The surface this nanobody covered on its target, a bacterial DUF3052 domain-containing protein, was made of helices and the strands and loops beside them. It offered a cluster of greasy side chains, mostly leucines, bordered by arginines and acidic residues.

The target sequence was: MAGYSGTPLVKKLGIKDGFTVRFEHAPSHLSDLIGPLPAGVTEASVNCDFIHAFYKDRTLFESELGAFMDAIKRDGMIWISWPKKASKVPTDMTEDVVREVALPLGLVDVKVCAVDEVWSGLKLVIRKELR

The starting nanobody was: QVQLQESGGGLVQAGGSLRVSCAASGRTSSKSIMAWFRQAPGKEREFLAAMIKKNLAMYGDSVRGRFTISRDYAKNSVDLQLDGLRPEDTAVYYCAALVYVRSGGPYEELTYWGQGTQVTVSS

Here is the predicted structure of the unmutated complex.
Amino acid sequence: MAGYSGTPLVKKLGIKDGFTVRFEHAPSHLSDLIGPLPAGVTEASVNCDFIHAFYKDRTLFESELGAFMDAIKRDGMIWISWPKKASKVPTDMTEDVVREVALPLGLVDVKVCAVDEVWSGLKLVIRKELR
Amino acid sequence: QVQLQESGGGLVQAGGSLRVSCAASGRTSSKSIMAWFRQAPGKEREFLAAMIKKNLAMYGDSVRGRFTISRDYAKNSVDLQLDGLRPEDTAVYYCAALVYVRSGGPYEELTYWGQGTQVTVSS
């Protein structure tokens, strides 16, 4: 890469060796963006270290987030992605909407990351008191 | 502001059961996550259970399968059913309300605590 090196997406997302991971509603090109997963990473629907879900529709996001809390390990992470305003993709999702939905469930936001030109991501973890 | 009042503690023999209750009142109390913790003398406060939302509860590992949380949203109360009690369950049991607030910047996480109710399990 010519001089504009940032941290690779897999590192920005915090996917590590041996993680159990889950992807929901992911765009078809996500695997190309992330590249090779770390050693020992497996996919499953429950007992996950890492969940990454993509939403354009607030109502769907509201209906599904609780299940991810049930599926994640207590020290795991949930990444929620939504289309950037500049992408012009129709959506009622925003960074503030993600917080409005997530924080009442006992999640807290820890960082923001661009996934690509269309998608932003917000990393959520379970509040310390509930771990 | 959330105000919490625990009740139902007492003395019980090992193997017995007890139900502790917590009534919540004040602003945003119906929107809060209600949870139970305990603290034995000389130990850190331990998470027991939380009612995240209707039909979604979380449990601490040490009490999974023995304790059951339930919430009555109409009465704005949360109960913890304590089954199979052991002497090591002796502690002050605390109700908590976990809320968030926003005042034009980042969200702020707040925890409100009750006064606690003593549970003593005799051998």
């Amino acid at each position: 890469m010519a001089g504009y090196s940032g941290t690779p997406l897999v590192k920005k997302l915090g996917i590590k060796d041996g993680f159990t991971v889950r992807f929901e509603h992911a765009p078809s090109h996500l695997s190309d963006l992330i590249g090779p997963l770390p050693a020992g990473v497996t996919e499953a629907s429950v007992n996950c270290d890492f969940i990454h879900a993509f939403y354009k529709d607030r109502t769907l996001f509201e209906s599904e987030l609780g299940a991810f809390m049930d599926a994640i390990k207590r020290d795991g992470m949930i990444w929620i992605s939504w289309p950037k305003k500049a992408s012009k993709v129709p959506t009622d999702m925003t960074e503030d909407v993600v917080r409005e939905v997530a924080l009442p469930l006992g999640l807290v936001d820890v960082k923001v990351c661009a996934v690509d030109e269309v998608w932003s991501g917000l990393k959520l973890v379970i509040r310390k008191e509930l771990r | 502001q959330v105000q919490l009042q625990e009740s139902g503690g007492g003395l019980v023999q090992a193997g017995g059961s007890l139900r502790v209750s917590c009534a919540a009142s004040g602003r945003t109390s119906s929107k809060s996550i209600m949870a139970w913790f305990r603290q034995a003398p000389g130990k850190e406060r331990e998470f027991l259970a939380a009612m995240i939302k209707k039909n979604l509860a979380m449990y601490g590992d040490s009490v999974r399968g023995r304790f059951t949380i339930s919430r009555d949203y109409a009465k704005n109360s949360v109960d913890l059913q304590l089954d199979g009690l052991r002497p090591e369950d002796t502690a002050v049991y605390y109700c908590a309300a976990l809320v968030y607030v926003r005042s034009g910047g980042p969200y702020e996480e707040l925890t409100y605590w009750g006064q606690g109710t003593q549970v003593t399990v005799s051998s």

Residues are numbered sequentially along each chain, so the nanobody's numbers follow no antibody scheme. Every structure and binding effect described here was predicted by a model, and none was measured in an experiment.

At the start, the binder's CDR1 and CDR2 gathered around target L105, while its framework residues F37 and F47 lay against target E129 and L130. CDR3 ran from target R127 across to the helical residues R99, L103 and P104. Each design was built on the best one so far, called the template, and compared with it. Substitutions always refer to the binder.

The first design combined I52G, L56K and Y100P. In CDR2, I52 had rested on target M69 and L105, and L56 on target G66 and D70. In CDR3, Y100 had covered target L103 and P104. Predicted affinity was far lower, and the starting sequence remained the template. The model could not place this binder with confidence, so there were no new contacts to read. Glycine removes a side chain, lysine adds a charge and proline constrains the backbone, and any of these could have disturbed the fit.

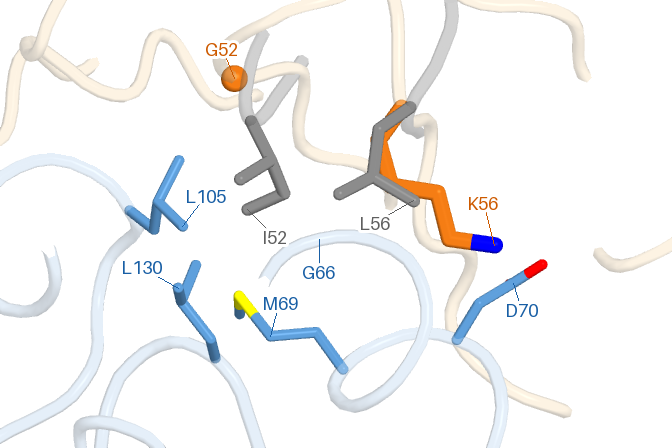
L56K and I52G, laid onto the template's pose near target G66, M69, D70, L105 and L130, with old side chains in gray, new ones in orange and target residues in blue. Only one of the repeated predictions is pictured each time, with dashes for its possible hydrogen bonds; only those that persist from model to model count as bonds in the text.

L98V, made alone, shortened a CDR3 side chain that had nestled against target R127 and L130. It was expected to reduce affinity sharply and was not kept. Again no reliable pose emerged. Valine is nearly as greasy as leucine, but it is a carbon shorter and branches next to the backbone. It may have failed to reach across to the target, or it may have altered the base of the loop.

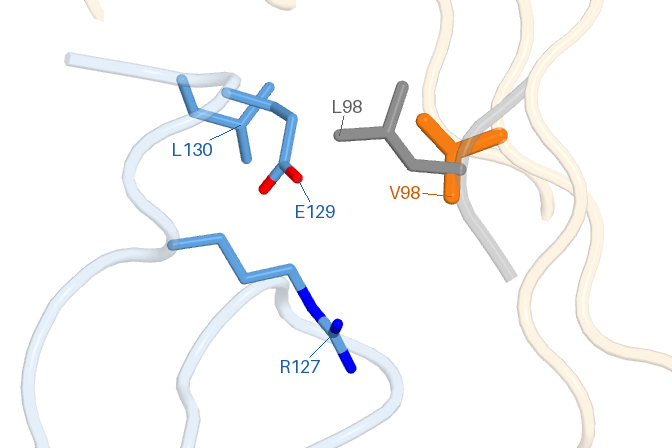
L98V, shown with target R127, E129 and L130.

The next design carried I52V, L98W and L110R. I52 had touched target M69 and L105, L98 had touched target R127 and L130, and L110 had made a backbone hydrogen bond to R127. This was a poorer predicted binder, so the template stood. V52 reached only L105, W98 kept the leucine's partners and added E129, and R110 held no lasting contact. Binder Y107 also slipped off target L103, and binder E109 off R127. Placing an arginine near the target's own arginine may have cost the hydrogen bond, though the three substitutions could not be judged separately.

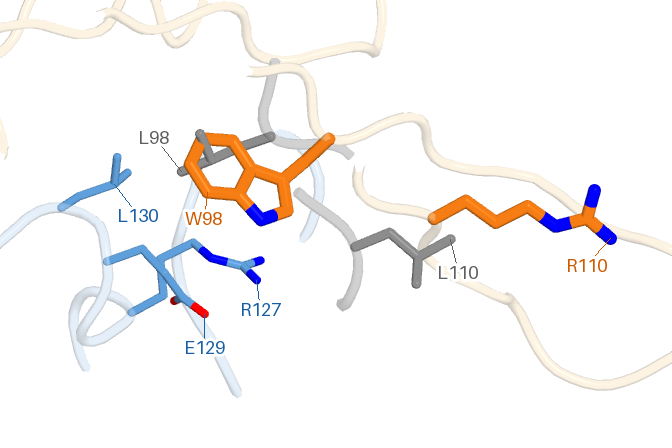
L98W and L110R beside target R127, E129 and L130.

Y100W, Y107E and T111A all fell in CDR3. Y100 had lain over target L103 and P104, Y107 had leaned on target R99 and L103, and T111 had hydrogen-bonded to target R127 and E129. Predicted affinity was essentially unchanged, and none of the three was adopted. W100 covered the same residues as the tyrosine, as another flat aromatic side chain might. E107 kept only L103, A111 just grazed its former partners, and binder L98 lost touch with R127. The threonine's hydrogen bonds appeared dispensable, unless a gain elsewhere had hidden their loss.

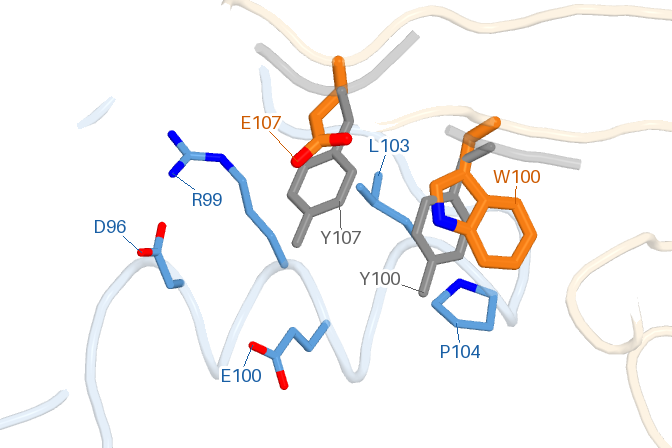
Y100W and Y107E with target D96, R99, E100, L103 and P104.

Another design brought together L56N, V99Q and Y107M. L56 had sat against target G66 and D70, the backbone of V99 had hydrogen-bonded to target R127, and Y107 had contacted target R99 and L103. It came out far behind in the prediction and was set aside. N56 only brushed D70, Q99 preserved the backbone bond, and M107 touched L103 alone. Binder L98 picked up target E129, binder Y100 traded target P104 for V108, and binder I33 left target L105. These scattered changes suggested that the binder had shifted, perhaps partly because a small polar asparagine could not replace the leucine's packing.

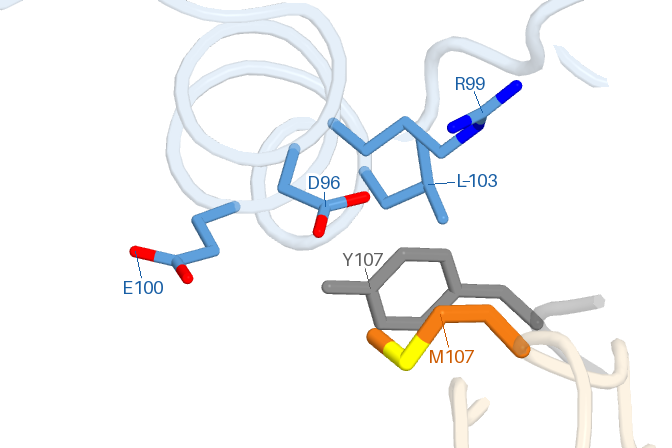
Y107M near target D96, R99, E100 and L103.

Y107M was then made by itself, replacing the ring that had leaned on target R99 and L103. The substitution was predicted to impair binding, and the tyrosine stayed. This time the methionine settled against target E100 and touched neither original partner, while binder E109 moved away from target E129. Leaving L103 may have been the cost here. The drop was smaller than in the preceding design, which implied that L56N, V99Q or the combination had added to the damage there.

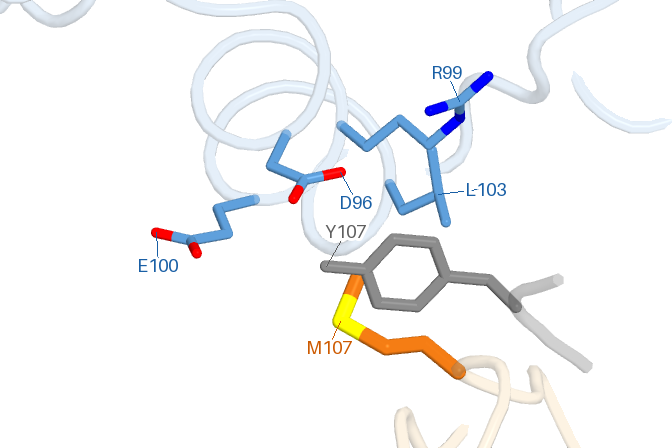
The single substitution Y107M with target D96, R99, E100 and L103.

V99I enlarged a residue whose link to the target had been a backbone hydrogen bond to R127. The design finished level with the template in the prediction and did not replace it. I99 made the same bond. A main-chain contact can survive many side-chain changes as long as the loop keeps its shape, which probably explained the result.

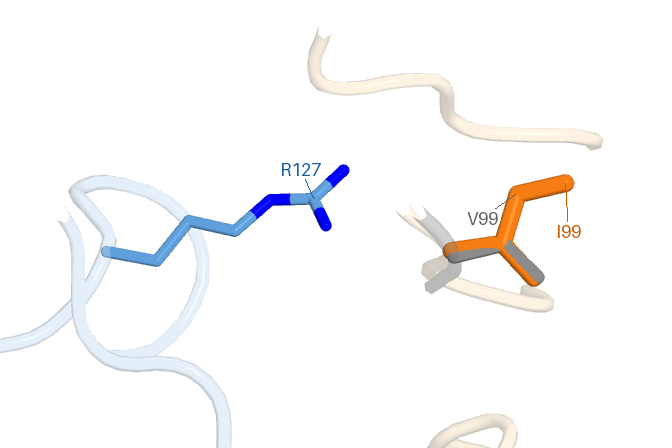
V99I next to target R127.

T111I exchanged the threonine that had hydrogen-bonded to target R127 and E129 for a nonpolar residue. No real change in affinity was expected, and the template was retained. I111 made only glancing contact with R127, and binder E109 drew back from both R127 and E129. Together with the earlier alanine, this suggested that the bonds from position 111 contributed little. Exposed polar groups can bond to water instead, so pairing them across an interface often yields only a small net gain.

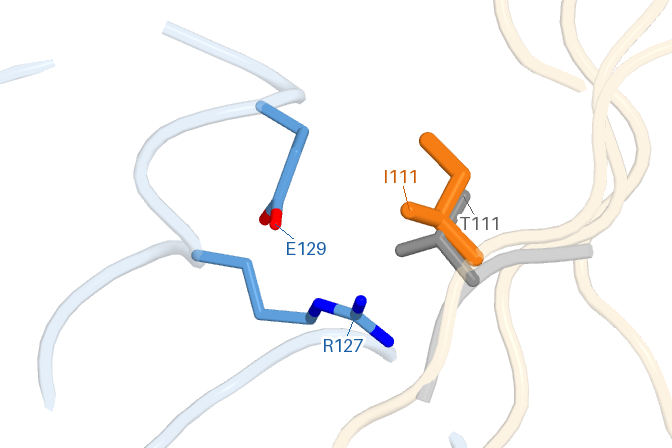
T111I alongside target R127 and E129.

In CDR2, K53T shortened a lysine that had lain against target L105. Predicted binding was about the same, so K53 remained. The threonine scarcely reached L105, and neighboring binder I52 lost target M69. A lysine can pack through the hydrocarbon part of its side chain, but this contact seemed to be a minor one.

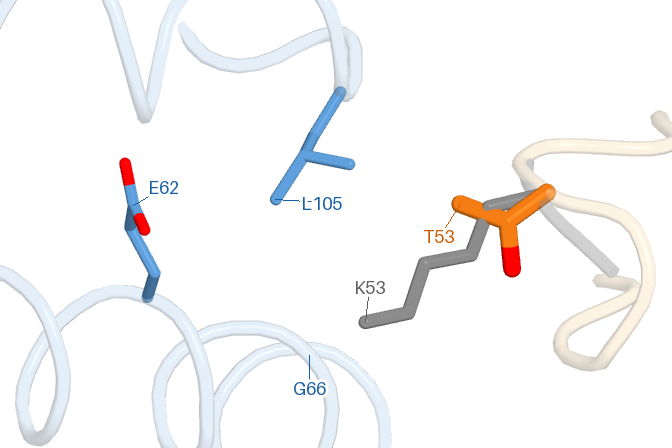
K53T with target E62, G66 and L105.

Y107K put a positive charge in place of the tyrosine that had touched target R99 and L103. It made no appreciable difference to predicted affinity and was not carried forward. K107 still packed against L103, despite lying close to the like charge of R99, and binder Y59 lost its backbone bond to target R74. Both lysine and glutamate had now held L103 from this position in designs that matched the template. That contact may have mattered more than charge, although the contacts did not explain why methionine alone had drifted off it.

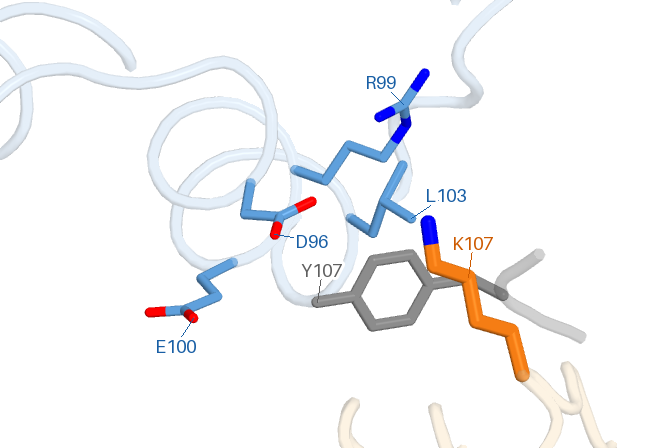
Y107K among target D96, R99, E100 and L103.

V99E introduced an acid at a position that had bonded to target R127 through its backbone. The design was neither a better nor a poorer predicted binder, and the template stayed. E99 kept the backbone bond but formed no salt bridge with the arginine, and binder I52 lost target M69. Once again the main chain appeared to be doing the work.

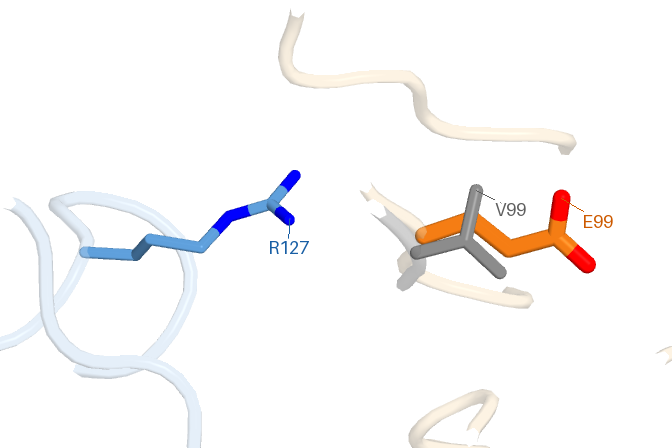
V99E near target R127.

L56P, Y59S and E109K came next. L56 had touched target G66 and D70, and Y59 had made a backbone hydrogen bond to target R74. Binder E109 had packed against target V108 and R127, close to the like charge of target E129. Predicted affinity was lower, and the design was dropped. Neither P56 nor S59 kept a stable contact, binder I33 left target L105, and binder R64 moved away from R74. K109 retained its packing without the acid-to-acid pairing. A loosened CDR2 was a plausible cause, and it could have masked any benefit at position 109.

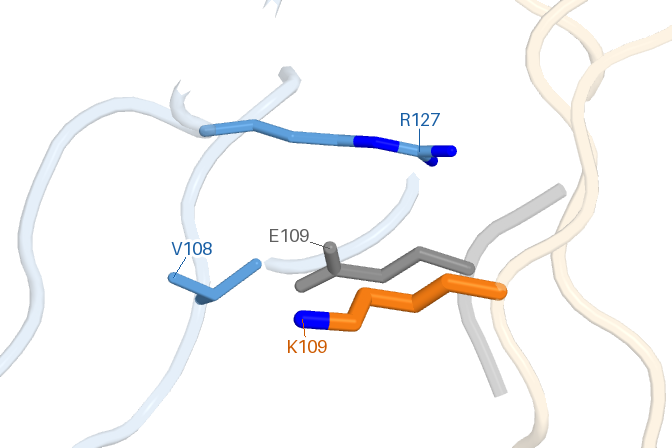
E109K with target V108 and R127.

The following design contained L56M, L98F and Y100K. The original residues had contacted target G66 and D70, R127 and L130, and L103 and P104, respectively. Together the substitutions were expected to reduce affinity, and they were not kept. M56 touched G66 and M69, F98 added E129 to the leucine's partners, and K100 hardly met L103. Binder I33, I52 and Y107 lost target L105, M69 and R99, respectively. A flexible, charged lysine was probably a poor cover for a leucine and proline surface, though it could not be blamed alone.

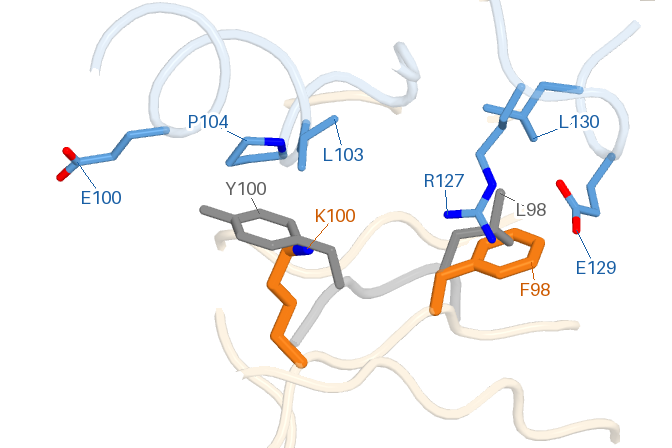
L98F and Y100K with target E100, L103, P104, R127, E129 and L130.

V99L, V101S and E109V were then made together in CDR3. V99 had supplied its backbone bond to target R127, and V101 had had no consistent contact. Binder E109 had lain against target V108 and R127, near the acidic E129. This design came out ahead in the prediction and became the template, with all three substitutions carried forward. L99 kept the backbone bond, S101 stayed clear of the target, and V109 packed on R127 alone, while binder I52 lost target M69. Removing an acid near E129 while keeping a nonpolar contact with the arginine's stalk may have helped, but no design isolated that change.

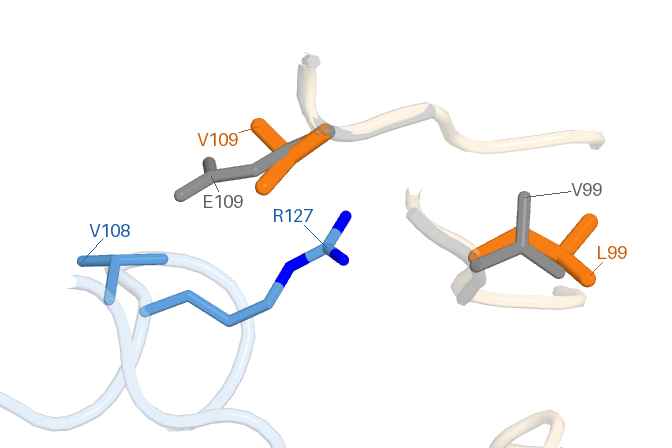
E109V and V99L beside target V108 and R127.

On this template, Y100P removed the ring that had covered target L103 and P104. The result was a poorer predicted binder, and Y100 was retained. Proline touched only P104. Although binder I52 regained target M69, binder R102 lost its salt bridge to target D96, and binder Y107 came off both R99 and L103. The proline had probably reshaped the loop as well as shrinking the side chain, so that the effect spread to other residues.

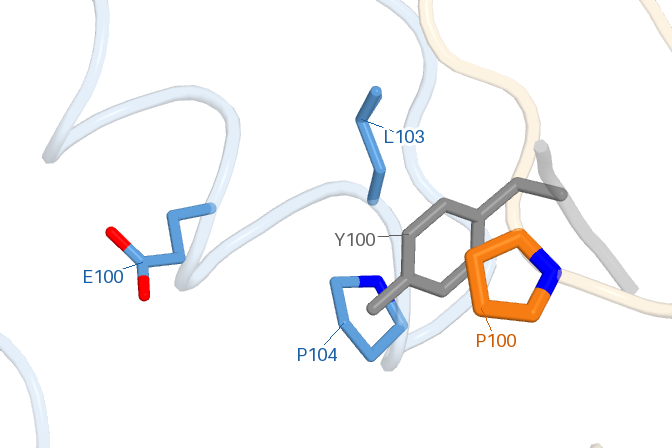
Y100P with target E100, L103 and P104.

R102I replaced the CDR3 arginine that had formed a salt bridge with target D96. It was predicted to improve binding, and the design became the new template. I102 itself made no persistent contact. However, binder Y107 now packed against target D109 and hydrogen-bonded to it, including to its backbone. Giving up the salt bridge may have freed the loop to seat the tyrosine better. Because this was a lone substitution, the gain could be assigned to it, even though the new contacts arose at another position.

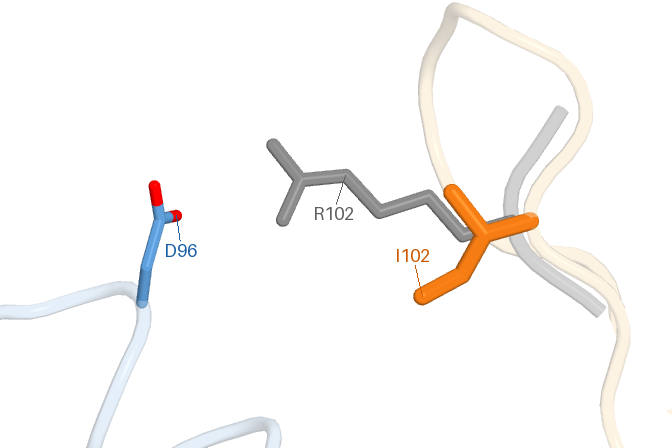
R102I and target D96.

S29T, Y100P and E108S were combined on that template. Binder S29, in CDR1, and binder E108, in CDR3, had had no regular partners, whereas Y100 had rested on target L103 and P104. Predicted affinity was much lower, and the template was kept. None of the new residues held a contact. Binder L99 lost its backbone bond to target R127, and Y107 lost its hydrogen bonds to target D109. This fitted the earlier disruption of CDR3 by proline, although the other substitutions may have contributed.

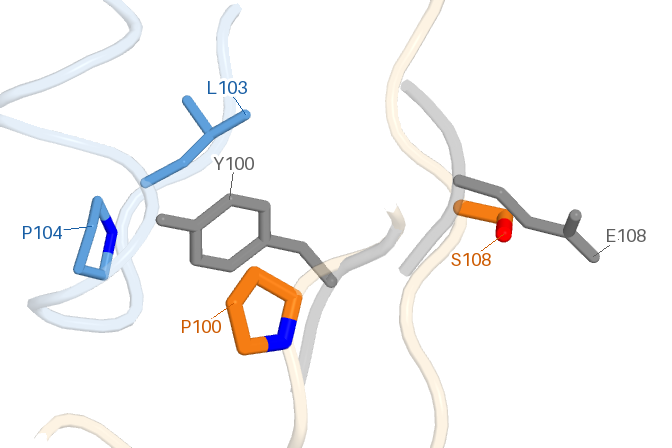
Y100P and E108S with target L103 and P104.

The best design overall therefore carried V99L, V101S, R102I and E109V. It was a far better predicted binder than the starting nanobody, and its interface was modelled with confidence.

Its sequence was: QVQLQESGGGLVQAGGSLRVSCAASGRTSSKSIMAWFRQAPGKEREFLAAMIKKNLAMYGDSVRGRFTISRDYAKNSVDLQLDGLRPEDTAVYYCAALLYSISGGPYEVLTYWGQGTQVTVSS

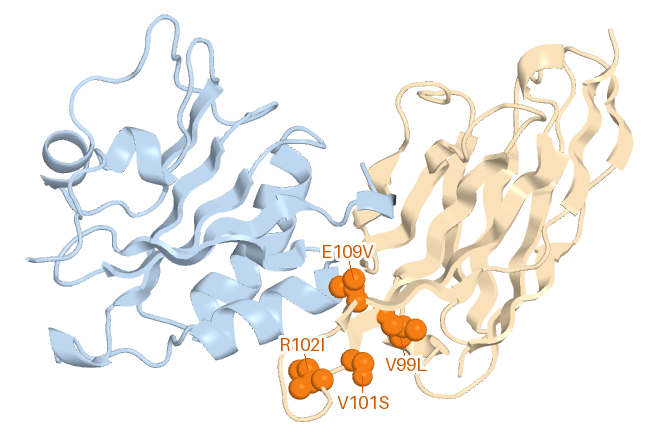
The whole final complex, with the target in pale blue, the binder in pale orange and the side chains that differ from the start as orange spheres.

Taken together, the predictions favored a binder that covered the target's greasy patches and held target R127 through the backbone at binder positions 99 and 110. They favored leucine at 98 against target R127 and L130, an aromatic residue at 100 over target L103 and P104, and a tyrosine at 107 able to reach target L103 and D109. Binder I33, I52 and L56 covered target L105, M69 and G66 in the best design, supported by F37 and F47 at target E129 and L130 and by M58 and Y59 at target R74, though none of these was tested alone. The side chains at 53, 99 and 111 tolerated the single changes tried. Isoleucine was preferred to arginine at 102 and, less certainly, valine to glutamate at 109. The predictions argued against shortening L98 and against proline at 100 or methionine at 107, and, on the weaker evidence of combined substitutions, against disturbing the nonpolar packing of CDR2 or placing arginine at 110.